# Editing a minibinder against PTS glucose transporter subunit IIA

The binder covers a surface of loops and helical segments on PTS glucose transporter subunit IIA from Catenovulum sediminis. This patch mixes nonpolar methionine and proline side chains with polar and charged ones, and the 67-residue minibinder meets it mainly with its first helix and first strand. All structures and outcomes here are computed by a structural model, so they are plausible predictions that no measurement has confirmed.

Target sequence: MIEQQPNAQAIWTLYAPSNCKVWPIEKHPSATVAAGHYGKGVSFLPKNEVICSPIDGTLIYMSPTFDCLRIKHTSGLLVHFGFANGVENMMTAGFKKLYPEEQKLECGQPIFSFHMNKTQAACDSLWSFISLVNLPDNYQFKFFQGLAQAKIDPIIEVFKPNSQQESEESR

Starting binder sequence: QRRRLSEQILKIATYAAEKLAEANARSKTISGEAGRLEVTRLADNRYFATLYDRSGRELGSQEVRLR

Predicted complex (target, then binder):
Amino acid sequence: MIEQQPNAQAIWTLYAPSNCKVWPIEKHPSATVAAGHYGKGVSFLPKNEVICSPIDGTLIYMSPTFDCLRIKHTSGLLVHFGFANGVENMMTAGFKKLYPEEQKLECGQPIFSFHMNKTQAACDSLWSFISLVNLPDNYQFKFFQGLAQAKIDPIIEVFKPNSQQESEESR
Amino acid sequence: QRRRLSEQILKIATYAAEKLAEANARSKTISGEAGRLEVTRLADNRYFATLYDRSGRELGSQEVRLR
Repeated sequence: MIEQQPNAQAIWTLYAPSNCKVWPIEKHPSATVAAGHYGKGVSFLPKNEVICSPIDGTLIYMSPTFDCLRIKHTSGLLVHFGFANGVENMMTAGFKKLYPEEQKLECGQPIFSFHMNKTQAACDSLWSFISLVNLPDNYQFKFFQGLAQAKIDPIIEVFKPNSQQESEESR
Repeated sequence: QRRRLSEQILKIATYAAEKLAEANARSKTISGEAGRLEVTRLADNRYFATLYDRSGRELGSQEVRLR
């Protein structure tokens, strides 16, 4: 939990995309993801077969093999979603698209479903991640860990940079 | 007897080719329930995709061109 001075309310909150275990993105089994190539964020391990949007916005991209999604919030915030590792091996078997691209999304909207046991058997890992691609370095973040319920529990909170700017100016 | 790839498999192969181009890599094999899909770079914008069933029999193949 991040403790901040007055006005410590998140400007964006991203919610768990599934019932899941949430872990630091640096512990993601892909070295590229863990090294921060896709930005700051969290890893998650889904515990159910439906993946929901973590934030309001628009689904601007869904890859043909469900390994990559991009959601754009109306503010311009770009959320990158990486599902599993090696999921292309499924060749979409057991996957269902539940929401079309270029449509307005609400937080918690189901986007796709997958077959848990088949996917676990065919993939290198079900560990997935959600990251924020285009934020300046002066934003502050709270990243959650542990068990989370889809749509209910926050996994990332983002805080406005004005508090950071004002602090730096007073020094 | 060469068969074309289904529209779904062609989309998957095209996506794999895009990832190969992004990574400047030569080839990728995708193995799953439907069989095995091999995608190989022929040239900078040209790839060749072949789908095999689980026994290794070729089900189809197709050239993939990127923009």

Each variant is built on and compared with the working design, the best binder so far.

## 1. S31A+E33R

The binder's Ser31, in the first strand, grazes target Asn89, and its loop residue Glu33 forms a salt bridge with target Lys118. Predicted affinity falls, and the edits are dropped. The variant cannot be placed reliably on the target. Arginine may be repelled by the lysine, though its effect is not isolated.

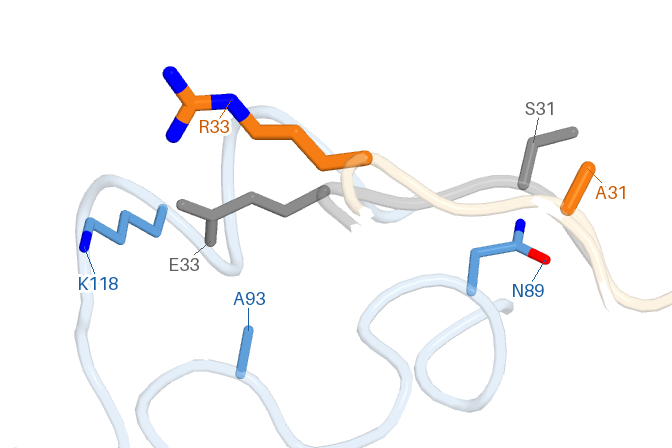
S31A and E33R near target Asn89, Ala93 and Lys118, with old side chains gray, new ones orange and target residues blue. Here and below, any dashes link polar atoms that lie close in one sampled model; some don't hold up in repeat predictions, and the text doesn't count them.

## 2. Y15H+G32S

Tyr15, on the binder's first helix, rests against target Ser63, Pro64 and Asp67, hydrogen bonding to the last. Binder Gly32 brushes target Asn89 and Met91. The pair is computed to be unfavorable and is set aside. No dependable binding geometry emerges, but histidine may be too short to replace tyrosine's ring and hydroxyl.

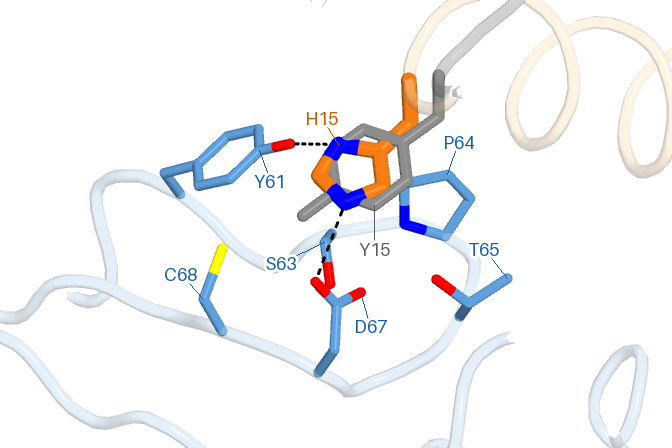
Y15H beside target Ser63, Pro64 and Asp67.

## 3. Q8E+K28R+E33R

Binder Gln8 hydrogen bonds to target Thr92, while binder Lys28 and Glu33 form salt bridges with target Glu88 and Lys118. These edits are expected to hurt, so the starting sequence remains the working design. The variant's placement is uncertain, perhaps because several polar contacts are disturbed at once.

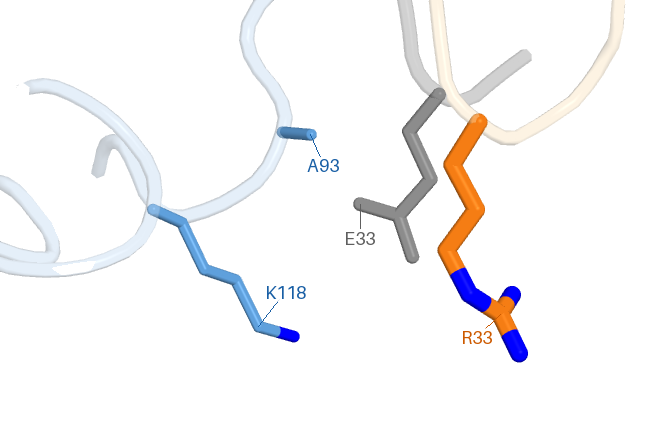
E33R with target Ala93 and Lys118.

## 4. E7P+I30L+T40V

Ile30, in the binder's first strand, lies against target Glu88, Asn89 and Met91. Binder Glu7 and Thr40 have no lasting target contact. Predicted affinity rises sharply, and all three edits enter the working design.

Leu30 contacts target Glu88 and Met91, and the binder's unedited Leu37 now reaches Met91 too. Leucine branches farther from the backbone than isoleucine, which may let nonpolar side chains settle around the methionine. Pro7 and Val40 make no steady contact but could contribute through the fold.

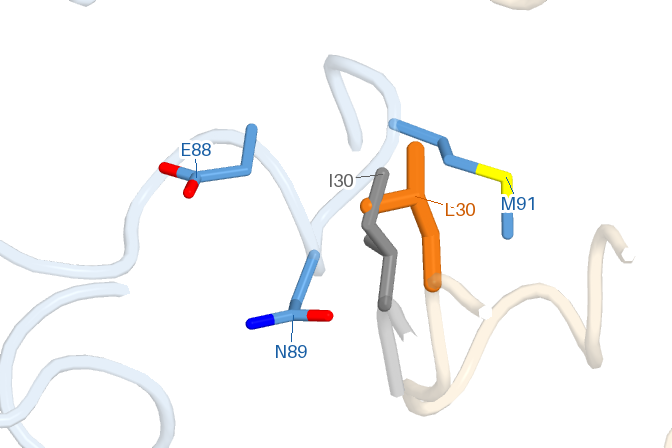
I30L against target Glu88, Asn89 and Met91.

## 5. G32N+A43D

Binder Gly32 only skims target Asn89, and Ala43, in the binder's second strand, has no regular partner on the target. The modelled interface improves, and both edits are kept. Asn32 hydrogen bonds to the backbone of target Asn89 and Met90, while Asp43 gains no contact. The likelier cause is the new amide, which offers bonding groups where glycine has no side chain.

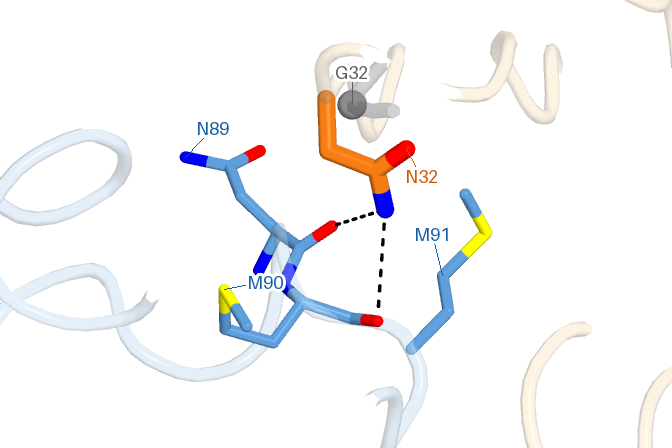
G32N beside target Asn89, Met90 and Met91.

## 6. L30F+E33D+R36E

In the binder, Leu30 sits against target Glu88 and Met91, Glu33 pairs with target Lys118, and Arg36 grazes Met91. The combination is computed to be strongly unfavorable and is discarded. Phe30 adds contact with target Asn89, Asp33 loses the salt bridge, and Glu36 still only grazes Met91. Both the ring's bulk and the lost charge pair could be responsible.

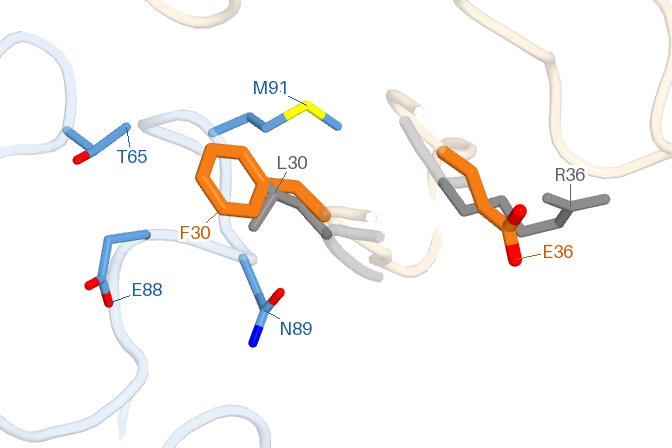
L30F and R36E with target Thr65, Glu88, Asn89 and Met91.

## 7. I9F+G60A

Neither Ile9, in the binder's first helix, nor Gly60, in its fourth strand, touches the target consistently. Predicted affinity is essentially unchanged, and the working design stays as it is. Phe9 reaches target Met91, while Ala60 makes no steady contact. The added packing may be worth little, or the alanine may offset it.

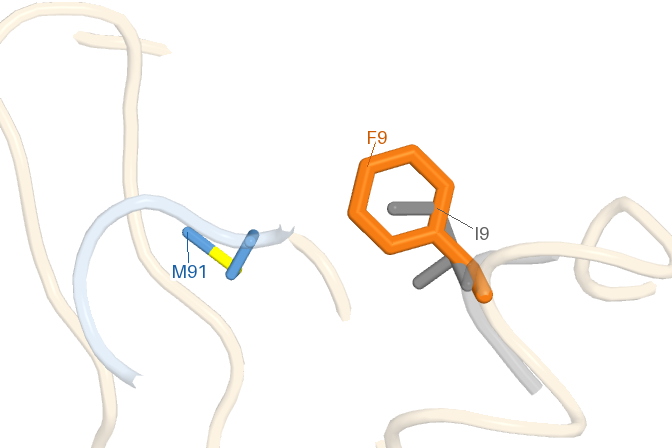
I9F next to target Met91.

## 8. L30S+E33D

Binder Leu30 leans on target Glu88 and Met91, and binder Glu33 bridges to target Lys118. With these edits the modelled interface deteriorates, so neither is retained.

Asp33 keeps the salt bridge here, and Ser30 touches target Asn89 and Met91. Nearby, binder Lys28 gains a hydrogen bond to Asn89, but binder Asn32 loses its bonds to the target backbone. A small polar residue in place of leucine probably lets the strand shift.

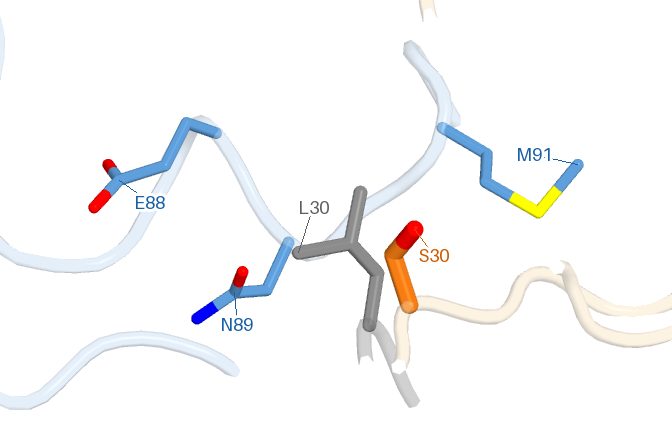
L30S among target Glu88, Asn89 and Met91.

## 9. Q8L+K11R+N32R

The binder's Gln8 bonds to target Thr92, its Lys11 lies on target Pro64, and its Asn32 bonds to the backbone of target Asn89 and Met90. Predicted affinity falls steeply, and the edits are dropped. Leu8 and Arg11 scarcely reach the former partners, and Arg32 merely rests on Met90. Losing the hydrogen bonds of both amides is a plausible cause.

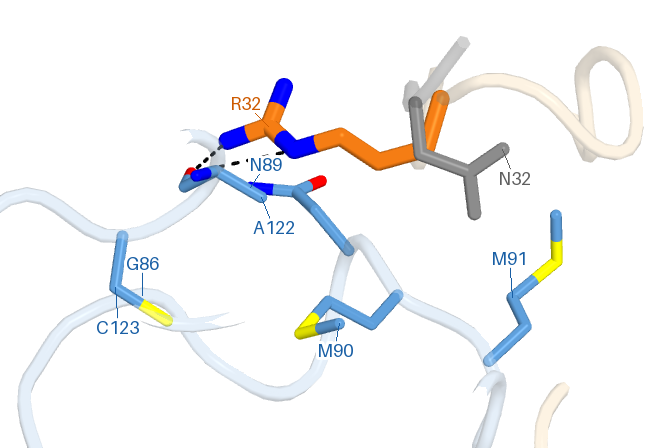
N32R near target Asn89, Met90, Met91 and Ala122.

## 10. I9F+F48H

Binder Ile9 and Phe48, the latter in the third strand, both lack steady target contacts. This pair is computed to be favorable and joins the working design. Phe9 again meets target Met91, while His48 gains no partner. Because I9F brings no net gain alongside G60A, the difference may lie in the accompanying edits, and the contacts do not explain it.

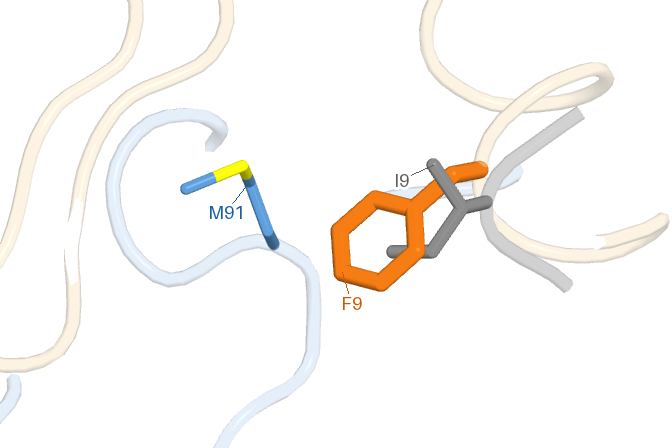
I9F with target Met91.

## 11. I12W+K19N

On the binder's first helix, Ile12 fits against target Thr65 and Met91, and Lys19 forms a salt bridge with target Asp67. The edits are expected to hurt considerably and are not kept.

Trp12 contacts target Pro64, Met91 and Thr92, and Asn19 gives up the salt bridge, only brushing target Glu88. Binder Gln8 loses its bond to Thr92, and the first strand's contacts rearrange. The large indole may displace its neighbors, compounding the lost charge pair.

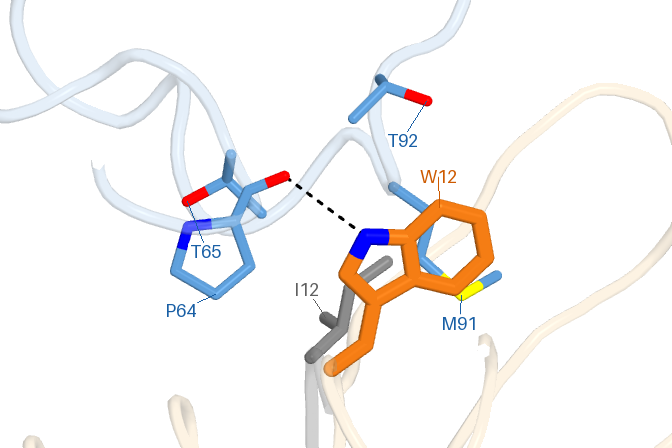
I12W among target Pro64, Thr65, Met91 and Thr92.

## 12. K28R+S31Y

Binder Lys28 pairs with target Glu88, and binder Ser31 hydrogen bonds through its backbone to target Asn89. The modelled interface deteriorates markedly, leaving the working design unchanged. Tyr31 preserves the backbone bond, but Arg28 hardly meets Glu88. Keeping a positive charge does not guarantee keeping a salt bridge, and that loss may matter, as may tyrosine's bulk.

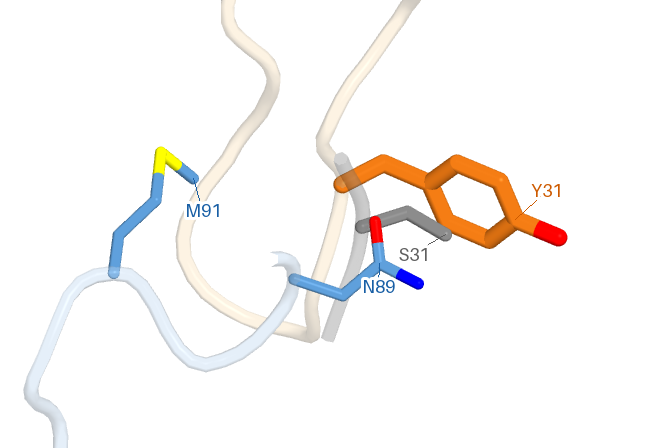
S31Y beside target Asn89 and Met91.

## 13. I12Y+K19H+L37W

Binder Ile12 and Leu37 both contact target Met91, with Ile12 also touching target Thr65, and binder Lys19 pairs with target Asp67. The set is computed to be highly unfavorable and is rejected. The model finds no trustworthy arrangement of the complex. Two large aromatics may crowd the methionine, and mostly neutral histidine is a poor substitute for lysine's charge.

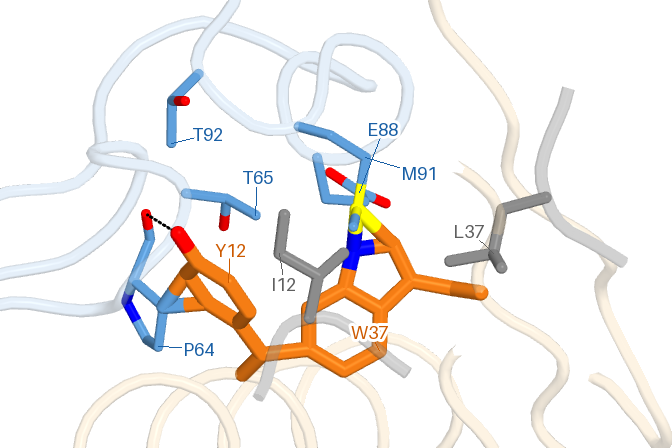
I12Y and L37W near target Pro64, Thr65, Glu88 and Met91.

## 14. L30H+S31E+G35E

The binder's Leu30 contacts target Glu88 and Met91, its Ser31 backbone bonds to target Asn89, and its Gly35 skims Met91. Predicted affinity falls a long way, and none of the edits is kept. The new contacts cannot be assigned with confidence. Histidine may weaken nonpolar packing, and the added acids could be repelled by target Glu88.

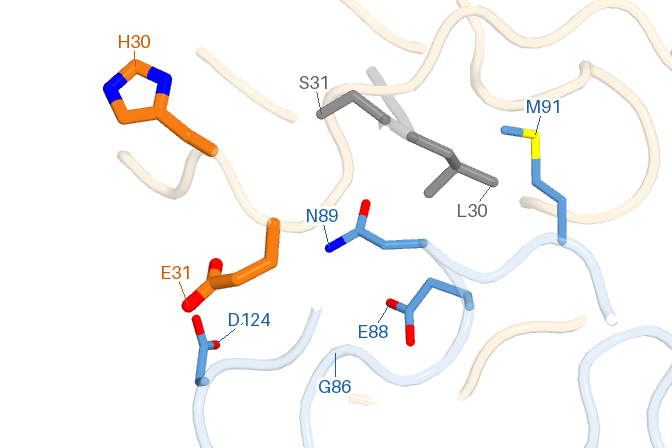
L30H and S31E, laid onto the working design's pose, near target Glu88, Asn89, Met91 and Asp124.

## 15. Y15W+L30F

Binder Tyr15 covers target Ser63 and Pro64 and bonds to target Asp67, while binder Leu30 meets target Glu88 and Met91. Enlarging both is expected to hurt greatly, so both stay as they are.

Trp15 bonds to Ser63 instead of Asp67 and spreads onto target Thr65 and Glu88. Phe30 adds contact with target Asn89, but binder Ser31 loses its backbone bond there. The wider contact seems not to repay the disturbed hydrogen bonds.

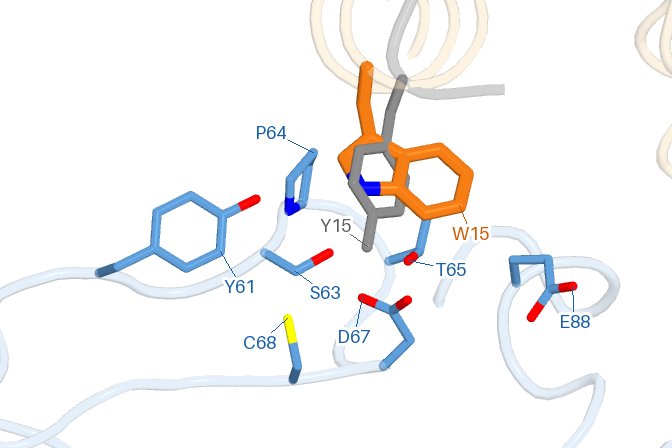
Y15W with target Ser63, Pro64, Thr65, Asp67 and Glu88.

## 16. S31T+N32H

Binder Ser31 bonds through its backbone to target Asn89, and binder Asn32 bonds to the backbone of target Asn89 and Met90. The modelled interface deteriorates, and the edits are set aside. Thr31 retains its bond, whereas His32 only lies against Met90. The ring probably cannot reproduce asparagine's hydrogen bonding geometry.

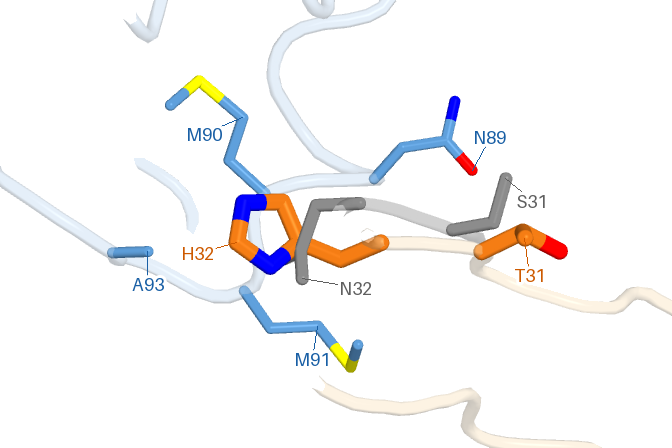
S31T and N32H near target Asn89, Met90 and Met91.

## The resulting design

The best design overall is variant 10, which carries E7P+I9F+I30L+G32N+T40V+A43D+F48H. Its predicted affinity is far above that of the starting binder, and its interface is modelled with confidence.

Final binder sequence: QRRRLSPQFLKIATYAAEKLAEANARSKTLSNEAGRLEVVRLDDNRYHATLYDRSGRELGSQEVRLR

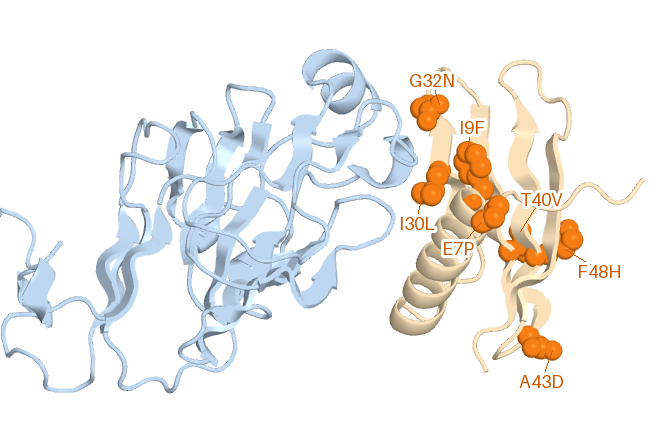
The whole final complex, with the target pale blue, the binder pale orange and side chains that differ from the start as orange spheres.

## What this target wants from a binder

The predictions favor a nonpolar cluster around target Met91, made of binder Phe9, Ile12, Leu30 and Leu37. Medium aliphatic side chains suit positions 12, 30 and 37, while position 9 accommodates a ring.

Around this cluster they favor precisely placed polar groups. On the binder's helix, Gln8 bonds to target Thr92, Tyr15 and Lys19 engage target Asp67, and Tyr15 and Lys11 cover target Pro64. Along its first strand and the following loop, Lys28 pairs with target Glu88, the Ser31 backbone bonds to target Asn89, Asn32 bonds to the backbone of target Asn89 and Met90, and Glu33 pairs with target Lys118.

Every variant combines edits, so preferences at single positions remain inferences. With that caution, the predictions argue against aromatics at binder positions 12, 30 and 37, polar residues at 30, charge reversal at 33, and replacements for Tyr15 or Asn32. They favor preserving hydrogen bonds and salt bridges over adding bulk to touch more of the target.